The target is an Actinomycetes protein of the nuclear transport factor 2 family.

Target sequence: MTRAELSPTVESYFDLMDGPDPARVIDVFTVDAVVVDDGRTYRGREEILGWLSGPASEFTTTSTRISAVQHATAADVVVLLVGDFPGGRVELRHHFVQEAGGLVSGLTIGV

Starting antibody Fv, with heavy (HC) and light (LC) chains each numbered sequentially: VH: EVQLVESGGGLIQPGGSLRLSCAASGLDISKKRMSWVRQAPGKGLEWVSVIEVLDYGEYADSVKGRFTISRDNSKNTLYLQMNSLRAEDTAVYYCARGLRYLLSWGQGTLVTVSS VL: DIQMTQSPSSLSASVGDRVTITCQASQDISRYLNWYQQKPGKAPKLLIYDATSLQTGVPSRFSGSGSGTDFTFTISSLQPEDIATYYCQQSYSDSVTFGQGTRLEIK

Backbone model:
Amino acid sequence: MTRAELSPTVESYFDLMDGPDPARVIDVFTVDAVVVDDGRTYRGREEILGWLSGPASEFTTTSTRISAVQHATAADVVVLLVGDFPGGRVELRHHFVQEAGGLVSGLTIGV
Amino acid sequence: EVQLVESGGGLIQPGGSLRLSCAASGLDISKKRMSWVRQAPGKGLEWVSVIEVLDYGEYADSVKGRFTISRDNSKNTLYLQMNSLRAEDTAVYYCARGLRYLLSWGQGTLVTVSS
Amino acid sequence: DIQMTQSPSSLSASVGDRVTITCQASQDISRYLNWYQQKPGKAPKLLIYDATSLQTGVPSRFSGSGSGTDFTFTISSLQPEDIATYYCQQSYSDSVTFGQGTRLEIK
């Protein structure tokens, strides 16, 4: 397996988010992780599960990765999202913060 | 074209039960957030309930424990089971696509709860 | 719950007038405010999402501005077909709430 662009944990996030069961994405995160989705904050396992099962999956979308940069303990990924949300098209910036084991302790999503 | 058509409204006495339906066409409602929003006569809009992507329901405090949202994906139909109805539940009930953005709306069905 | 307060409750204006409606949130909701139009006897229709963005097919005379707690909806030149009640709605939390509405009449 190549790791040229993203760590396995960050790749798993995107693979699972595109899959049929978004709740499985919870295993990408540390227990005390914080997600900030377009200024809305979800802290810890219970709130992040709620986010994954609701707002993060509200629309039917397709994504295209525009750019990806993996650092030692962080990743920056931009995706183009096309879907049935208002406006229908958006570039979303993802900033992942990772602990030593690769699990995501922080995720910030925004335009 | 997306169309949402509500039905099942009518006149009911307090304490009664009623089930509303919202038949969808042009939109597959499976794995989508779908909401019920109501409007008392001459009043504003009040969110009632949403069915989440994983088929569990969330409810406004005013209806929690009395109303149950559900869907039948094979019929592409959203439901609202309303029990222990009260006079203050009198409203036009709309179904809508979404929650944070209420995109496609039906034309509503009137529920009147009166002695 | 986040309370949304609209002003005014009603207003009358002439065709061609600039119309302004305000909406205040009980807490900071960032830009997560939507505006709906409800014509008499019809279901609501989304006009503006995320404070400033026009929904597809909405005429450019409609606009929105603001962030945080104070938001403004503007019709730059009122048309006869704009008679409606207008609602703001916060989408910051999944316990979405609406303002009480502003009834707009044409003189």
């Amino acid at each position: 397996m190549t790791r040229a662009e993203l760590s396995p944990t960050v790749e798993s996030y995107f693979d699972l988010m595109d899959g049929p069961d978004p709740a499985r994405v919870i295993d990408v995160f540390t227990v005390d992780a914080v997600v900030v989705d377009d200024g809305r904050t979800y802290r810890g396992r219970e709130e992040i599960l709620g986010w994954l099962s609701g707002p993060a999956s509200e629309f039917t979308t397709t994504s295209t990765r525009i750019s990806a940069v993996q650092h030692a303990t962080a990743a920056d990924v931009v995706v183009l999202l096309v879907g049935d949300f208002p406006g229908g098209r958006v570039e979303l910036r993802h900033h992942f913060v990772q602990e030593a084991g690769g699990l995501v302790s922080g995720l910030t999503i925004g335009v | 074209e997306v169309q949402l058509v509500e039905s099942g409204g009518g006149l009911i006495q307090p304490g009664g039960s009623l089930r509303l339906s919202c038949a969808a066409s042009g939109l597959d409602i499976s794995k989508k957030r779908m909401s019920w929003v109501r409007q008392a006569p001459g009043k504003g809009l009040e969110w009632v309930s949403v069915i989440e992507v994983l088929d569990y329901g969330e409810y406004a405090d005013s209806v929690k424990g009395r109303f149950t949202i559900s869907r039948d994906n094979s019929k592409n139909t959203l439901y609202l089971q309303m029990n222990s109805l009260r006079a203050e539940d009198t409203a036009v009930y709309y179904c809508a696509r979404g929650l944070r953005y209420l995109l496609s709306w039906g034309q509503g069905t009137l529920v009147t709860v009166s002695s | 719950d986040i309370q949304m307060t609209q002003s005014p409750s009603s207003l009358s204006a002439s065709v061609g007038d600039r119309v302004t409606i305000t909406c205040q949130a009980s807490q900071d909701i960032s830009r997560y405010l939507n505006w709906y139009q409800q014509k008499p006897g019809k279901a609501p229709k989304l006009l503006i999402y995320d404070a400033t963005s026009l929904q597809t097919g909405v005429p450019s005379r409609f606009s929105g501005s603001g962030s945080g707690t104070d938001f403004t909806f503007t019709i730059s030149s009122l048309q006869p077909e704009d008679i409606a009640t207008y609602y703001c709605q916060q989408s910051y939390s999944d316990s979405v709430t609406f303002g009480q509405g502003t009834r707009l009449e044409i003189k």

All structures and binding outcomes here are computer predictions, not measurements.

## Trial 1: HC Lys31Glu/Lys32Arg

Both CDR-H1 lysines graze the target, Lys31 at Pro20 and Ser57, and Lys32 at Glu58, Thr60 and Asp84. With these swaps, predicted binding stays about level, and the starting design remains the parent. Arg32 gains a hydrogen bond to Thr60 and a salt bridge to Asp84, while HC Arg97 loses its bond to the Glu58 backbone. Gains and losses may cancel.

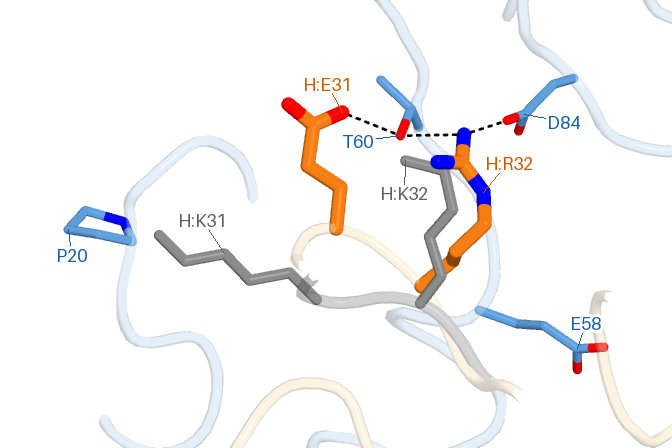
HC Lys31Glu/Lys32Arg near target Pro20, Glu58, Thr60 and Asp84, with old side chains gray, new ones orange and target residues blue. Here and below, any dashes link polar atoms that lie close in one sampled model; the description keeps to bonds found in a majority of the models.

## Trial 2: HC Leu103Lys

Leu103, in CDR-H3, rests against target Pro86. The swap is predicted to be very unfavorable for binding. No reliable pose emerges, probably because a charged amine is a poor partner for the nonpolar proline ring.

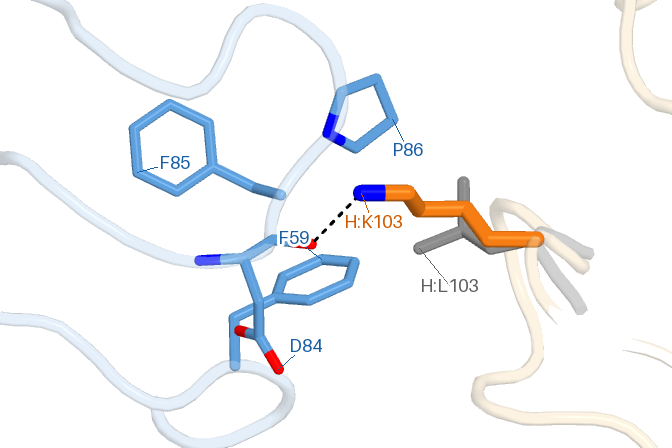
HC Leu103Lys beside target Phe59, Asp84 and Pro86.

## Trial 3: LC Gln55Arg

Gln55, in CDR-L2, brushes target Pro86 and Gly87. The likely result is a large loss of affinity. The model cannot place this variant confidently, suggesting again that the surroundings of Pro86 resist a long, positive side chain.

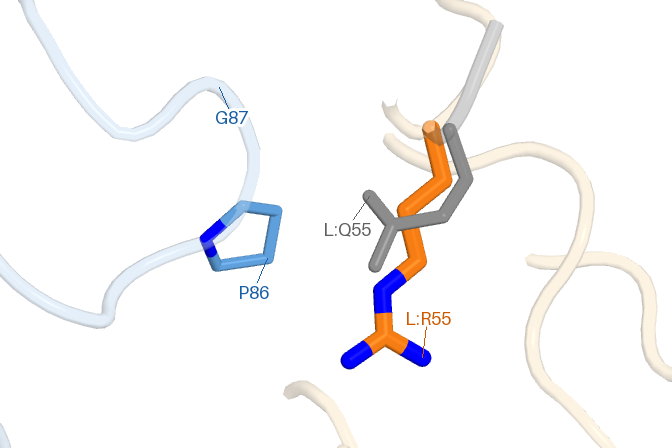
LC Gln55Arg beside target Pro86 and Gly87.

## Trial 4: HC Glu52Asn

Glu52, in CDR-H2, lies at the edge of target Ser53 and Gly54. The computed outcome is an improvement, and the variant becomes the parent. Asn52 makes the same faint contacts, so these do not explain the gain. Removing a negative charge in the neighborhood of target Glu58 may help.

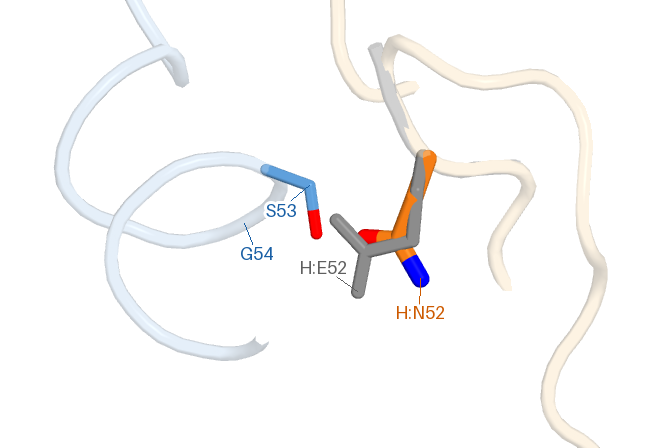
HC Glu52Asn beside target Ser53 and Gly54.

## Trial 5: HC Arg100Pro

Arg100, in CDR-H3, lies against target Pro55 and, despite their like charges, Arg40. Its backbone hydrogen-bonds to Glu58. Predicted binding of the variant is severely impaired, with no dependable pose. Proline removes the long side chain and the backbone NH while constraining the loop, and any of these could be responsible.

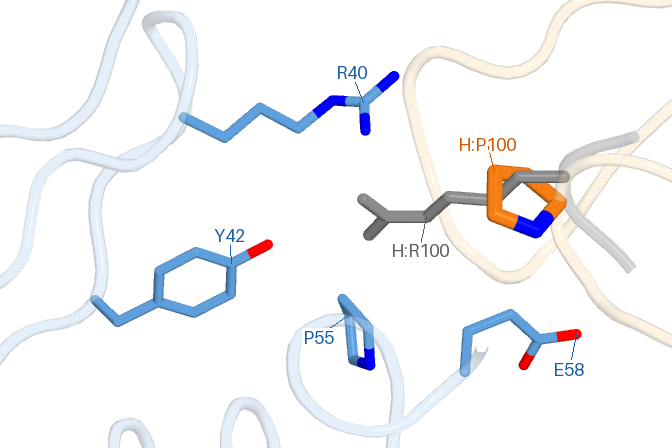
HC Arg100Pro among target Arg40, Tyr42, Pro55 and Glu58.

## Trial 6: HC Leu103His

In the current parent, Leu103 contacts both Phe59 and Pro86 of the target. The swap sharply compromises predicted affinity. His103 only skims Asp84, and HC Arg33 stops packing against Glu58. New contacts from LC Leu46 to Pro86 and LC Tyr49 to Gly87 do not compensate. A flat, polar ring seems ill suited to this hydrophobic patch.

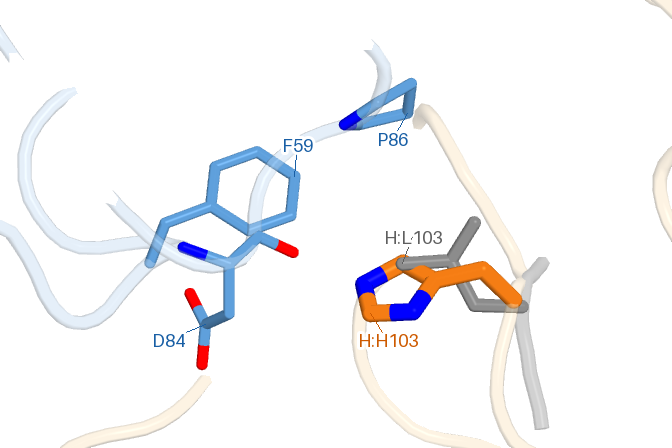
HC Leu103His near target Phe59, Asp84 and Pro86.

## Trial 7: HC Leu103Ser

A small hydroxyl side chain replaces the leucine spanning target Phe59 and Pro86. With this swap, modelled binding goes down, though less than with lysine or histidine. Ser103 keeps no steady contact, and LC Tyr92 loses its backbone bond to target Arg40. Leaving the patch uncovered apparently costs less than crowding it with a large polar group. Leu103 stays.

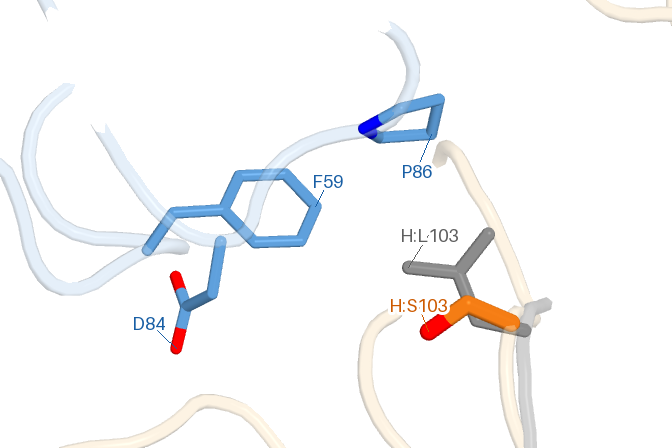
HC Leu103Ser near target Phe59, Asp84 and Pro86.

## Trial 8: HC Leu99Phe

Leu99, in CDR-H3, engages target Glu58 through a backbone hydrogen bond. The swap is predicted to be unfavorable. Phe99 keeps that bond, but its ring finds no partner. HC Asn52 settles against target Ser53, while HC Lys32 loses a hydrogen bond to Thr60, so the extra bulk may simply displace neighboring loops.

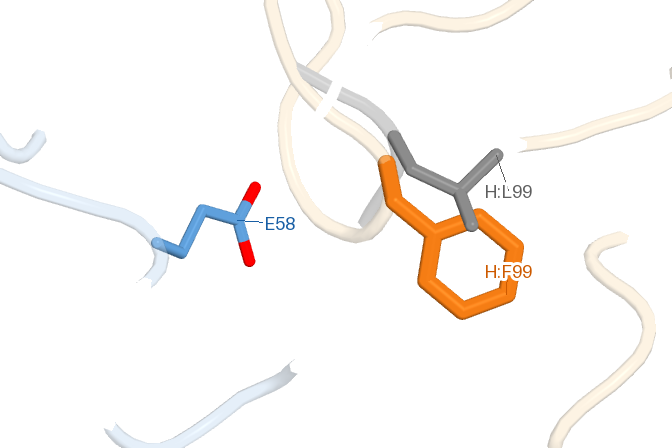
HC Leu99Phe beside target Glu58.

## Trial 9: HC Asn52Ser/LC Tyr92Leu

Asn52 lightly touches target Ser53 and Gly54, and the backbone of Tyr92, in CDR-L3, bonds to Arg40. The prediction is probably no real difference in affinity, and the parent is kept. Ser52 packs against Ser53, and Leu92 retains the bond, as a main-chain interaction allows. Both positions appear tolerant, although opposing effects could be hidden.

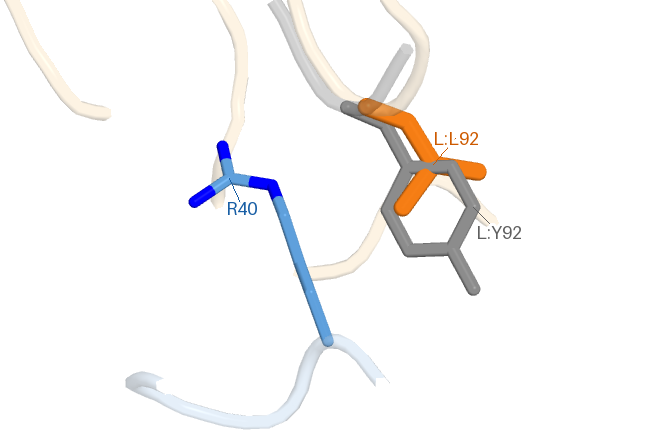
LC Tyr92Leu beside target Arg40.

## Trial 10: HC Lys31Ser/LC Tyr49His

Lys31 grazes target Ser57. The framework residue Tyr49 lies on Pro86 and hydrogen-bonds to the Gly87 backbone. The computed outcome is a loss. Ser31 remains peripheral, while His49 keeps the proline contact but not the hydrogen bond, and LC Tyr92 releases Arg40. The shorter reach of histidine is a plausible cause, though neither swap is tested alone.

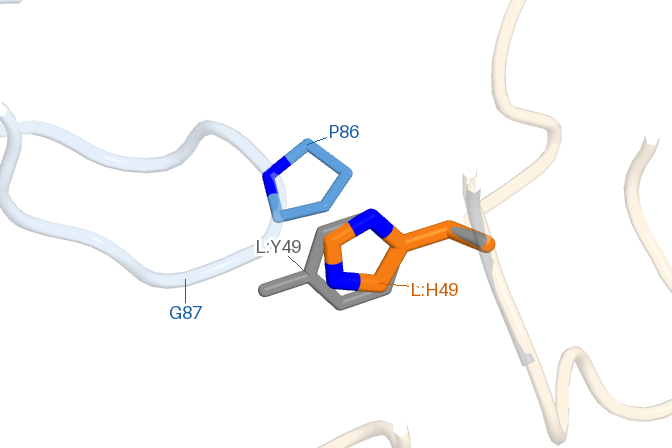
LC Tyr49His beside target Pro86 and Gly87.

## Trial 11: HC Arg97Tyr/LC Gln55Met

Arg97, in CDR-H3, contacts target Phe59 and forms a salt bridge with Asp84, while Gln55 just reaches Pro86. Predicted binding is improved, and both swaps pass into the new parent.

Tyr97 packs against Phe59 and Asp84 and hydrogen-bonds to Asp84 and the Thr60 backbone. Met55 settles onto Pro86. HC Lys31 gains contact with Pro20 and HC Arg33 a backbone bond with Glu58, although LC Tyr92 loses its bond to Arg40. Tyrosine seems to suit a mixed aromatic and polar site, and uncharged methionine the proline that arginine apparently does not. Their separate contributions are unknown.

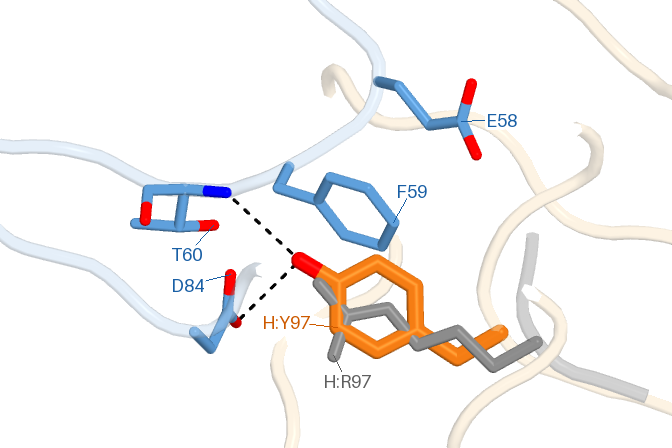
HC Arg97Tyr among target Glu58, Phe59, Thr60 and Asp84.

## Trial 12: HC Leu54Phe

Leu54, in CDR-H2, touches only target Ser53. The swap boosts predicted affinity and is carried forward. Phe54 reaches Pro22, Ala23, Leu49 and Leu52 as well as Ser53, and covering this largely nonpolar helical surface probably accounts for the gain. HC Lys32 also closes onto Phe59 and Thr60, while HC Lys31 leaves Pro20, HC Val53 leaves Pro22, and HC Arg33 loses its new backbone bond.

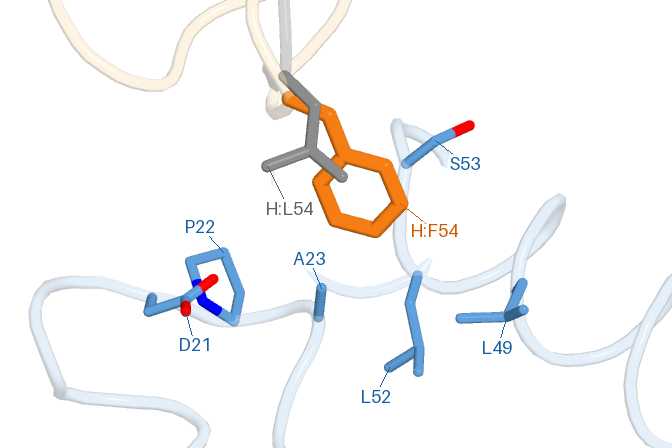
HC Leu54Phe among target Pro22, Ala23, Leu49, Leu52 and Ser53.

## Trial 13: LC Tyr49Gln/Ser91Asp

Tyr49 covers part of target Pro86, and Ser91, in CDR-L3, bonds through its backbone to Arg40. The likely result is a large drop in affinity. No credible pose is found, even though aspartate might seem a natural partner for arginine. Losing the aromatic ring or burying a carboxylate could each be to blame.

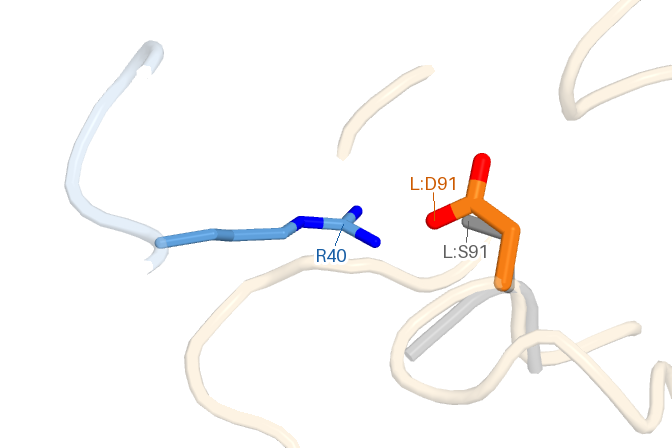
LC Ser91Asp beside target Arg40, with the variant superposed on the parent's pose.

## Trial 14: HC Lys32Phe/LC Arg31Lys

Lys32 lies along target Phe59 and Thr60, hydrogen-bonding to the latter. Arg31, in CDR-L1, forms a salt bridge with Asp38. The computed outcome is a heavy loss. Phe32 instead meets Thr62, Val82 and Gly83, and LC Lys31 holds no stable contact despite retaining the charge. HC Arg33, Tyr97 and Leu103 lose their packing on Glu58, Phe59 and Pro86, respectively. The binder appears to shift away from its main contacts, through either swap or both.

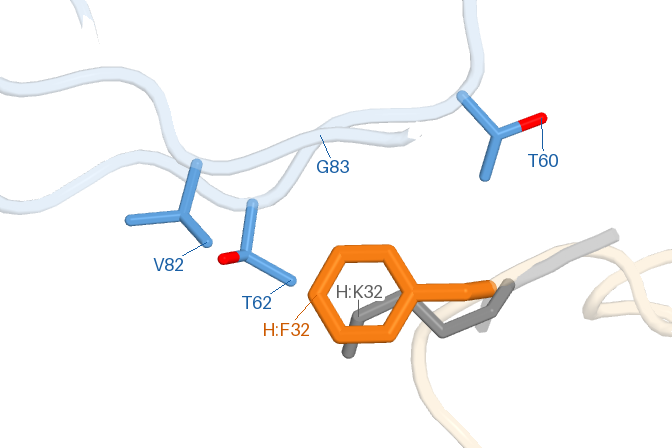
HC Lys32Phe near target Thr60, Thr62, Val82 and Gly83, with the parent superposed on the variant's pose.

## Trial 15: HC Asn52Thr/Phe54Leu

Asn52 rests on target Ser53, and Phe54 spans the helical patch. Predicted binding is greatly impaired. Leu54 again reaches only Ser53, Thr52 scarcely touches it, and HC Lys32 loses its packing on Phe59 and Thr60. Backbone bonds from HC Leu99 and Arg100 to Glu58 and a contact from HC Val53 to Ser57 do not make up for this. Undoing the phenylalanine gain probably explains part of the loss, and the branched threonine may add to it.

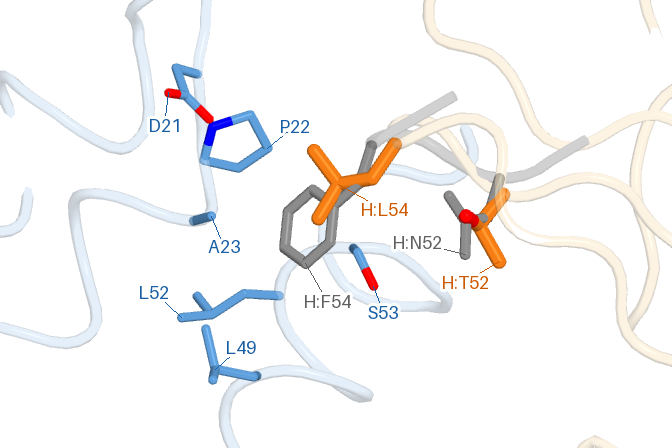
HC Asn52Thr/Phe54Leu near target Pro22, Ala23, Leu49, Leu52 and Ser53.

## What the target favors

The best design comes from trial 12. It carries HC Glu52Asn/Leu54Phe/Arg97Tyr and LC Gln55Met, and is predicted to bind far better than the starting design.

Its sequence: VH: EVQLVESGGGLIQPGGSLRLSCAASGLDISKKRMSWVRQAPGKGLEWVSVINVFDYGEYADSVKGRFTISRDNSKNTLYLQMNSLRAEDTAVYYCAYGLRYLLSWGQGTLVTVSS VL: DIQMTQSPSSLSASVGDRVTITCQASQDISRYLNWYQQKPGKAPKLLIYDATSLMTGVPSRFSGSGSGTDFTFTISSLQPEDIATYYCQQSYSDSVTFGQGTRLEIK

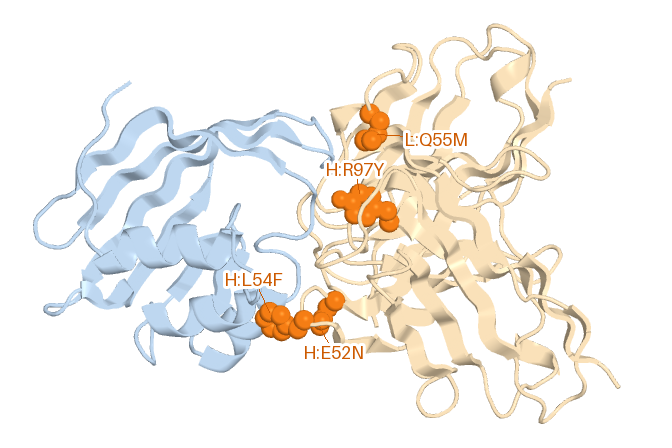
The final complex, with the target pale blue, the binder pale orange and side chains that differ from the start as orange spheres.

The predictions favor covering two nonpolar regions. The target's helical patch of Pro22, Ala23, Leu49 and Leu52 takes an aromatic ring at HC 54. Its Phe59 and Pro86 take leucine at HC 103, supported by HC Tyr97, HC Tyr101 and LC Tyr49. Methionine at LC 55 also fits here, though it and Tyr97, which adds bonds to Thr60 and Asp84, are only tested together.

Around these regions, the favored design has a small, neutral side chain at HC 52. It keeps the salt bridges from HC Arg33 to target Glu58 and LC Arg31 to Asp38, and the hydrogen bond from HC Lys32 to Thr60. HC Arg100, LC Tyr32 and the LC Ser91 backbone engage target Arg40.

The predictions disfavor polar or charged residues at HC 103, arginine at LC 55, proline at HC 100 and phenylalanine at HC 99. Paired swaps also suggest caution in replacing LC Tyr49, Ser91 or Arg31, or in putting a ring at HC 32. Added bulk appears to pay when it reaches a matching surface without displacing the central contacts.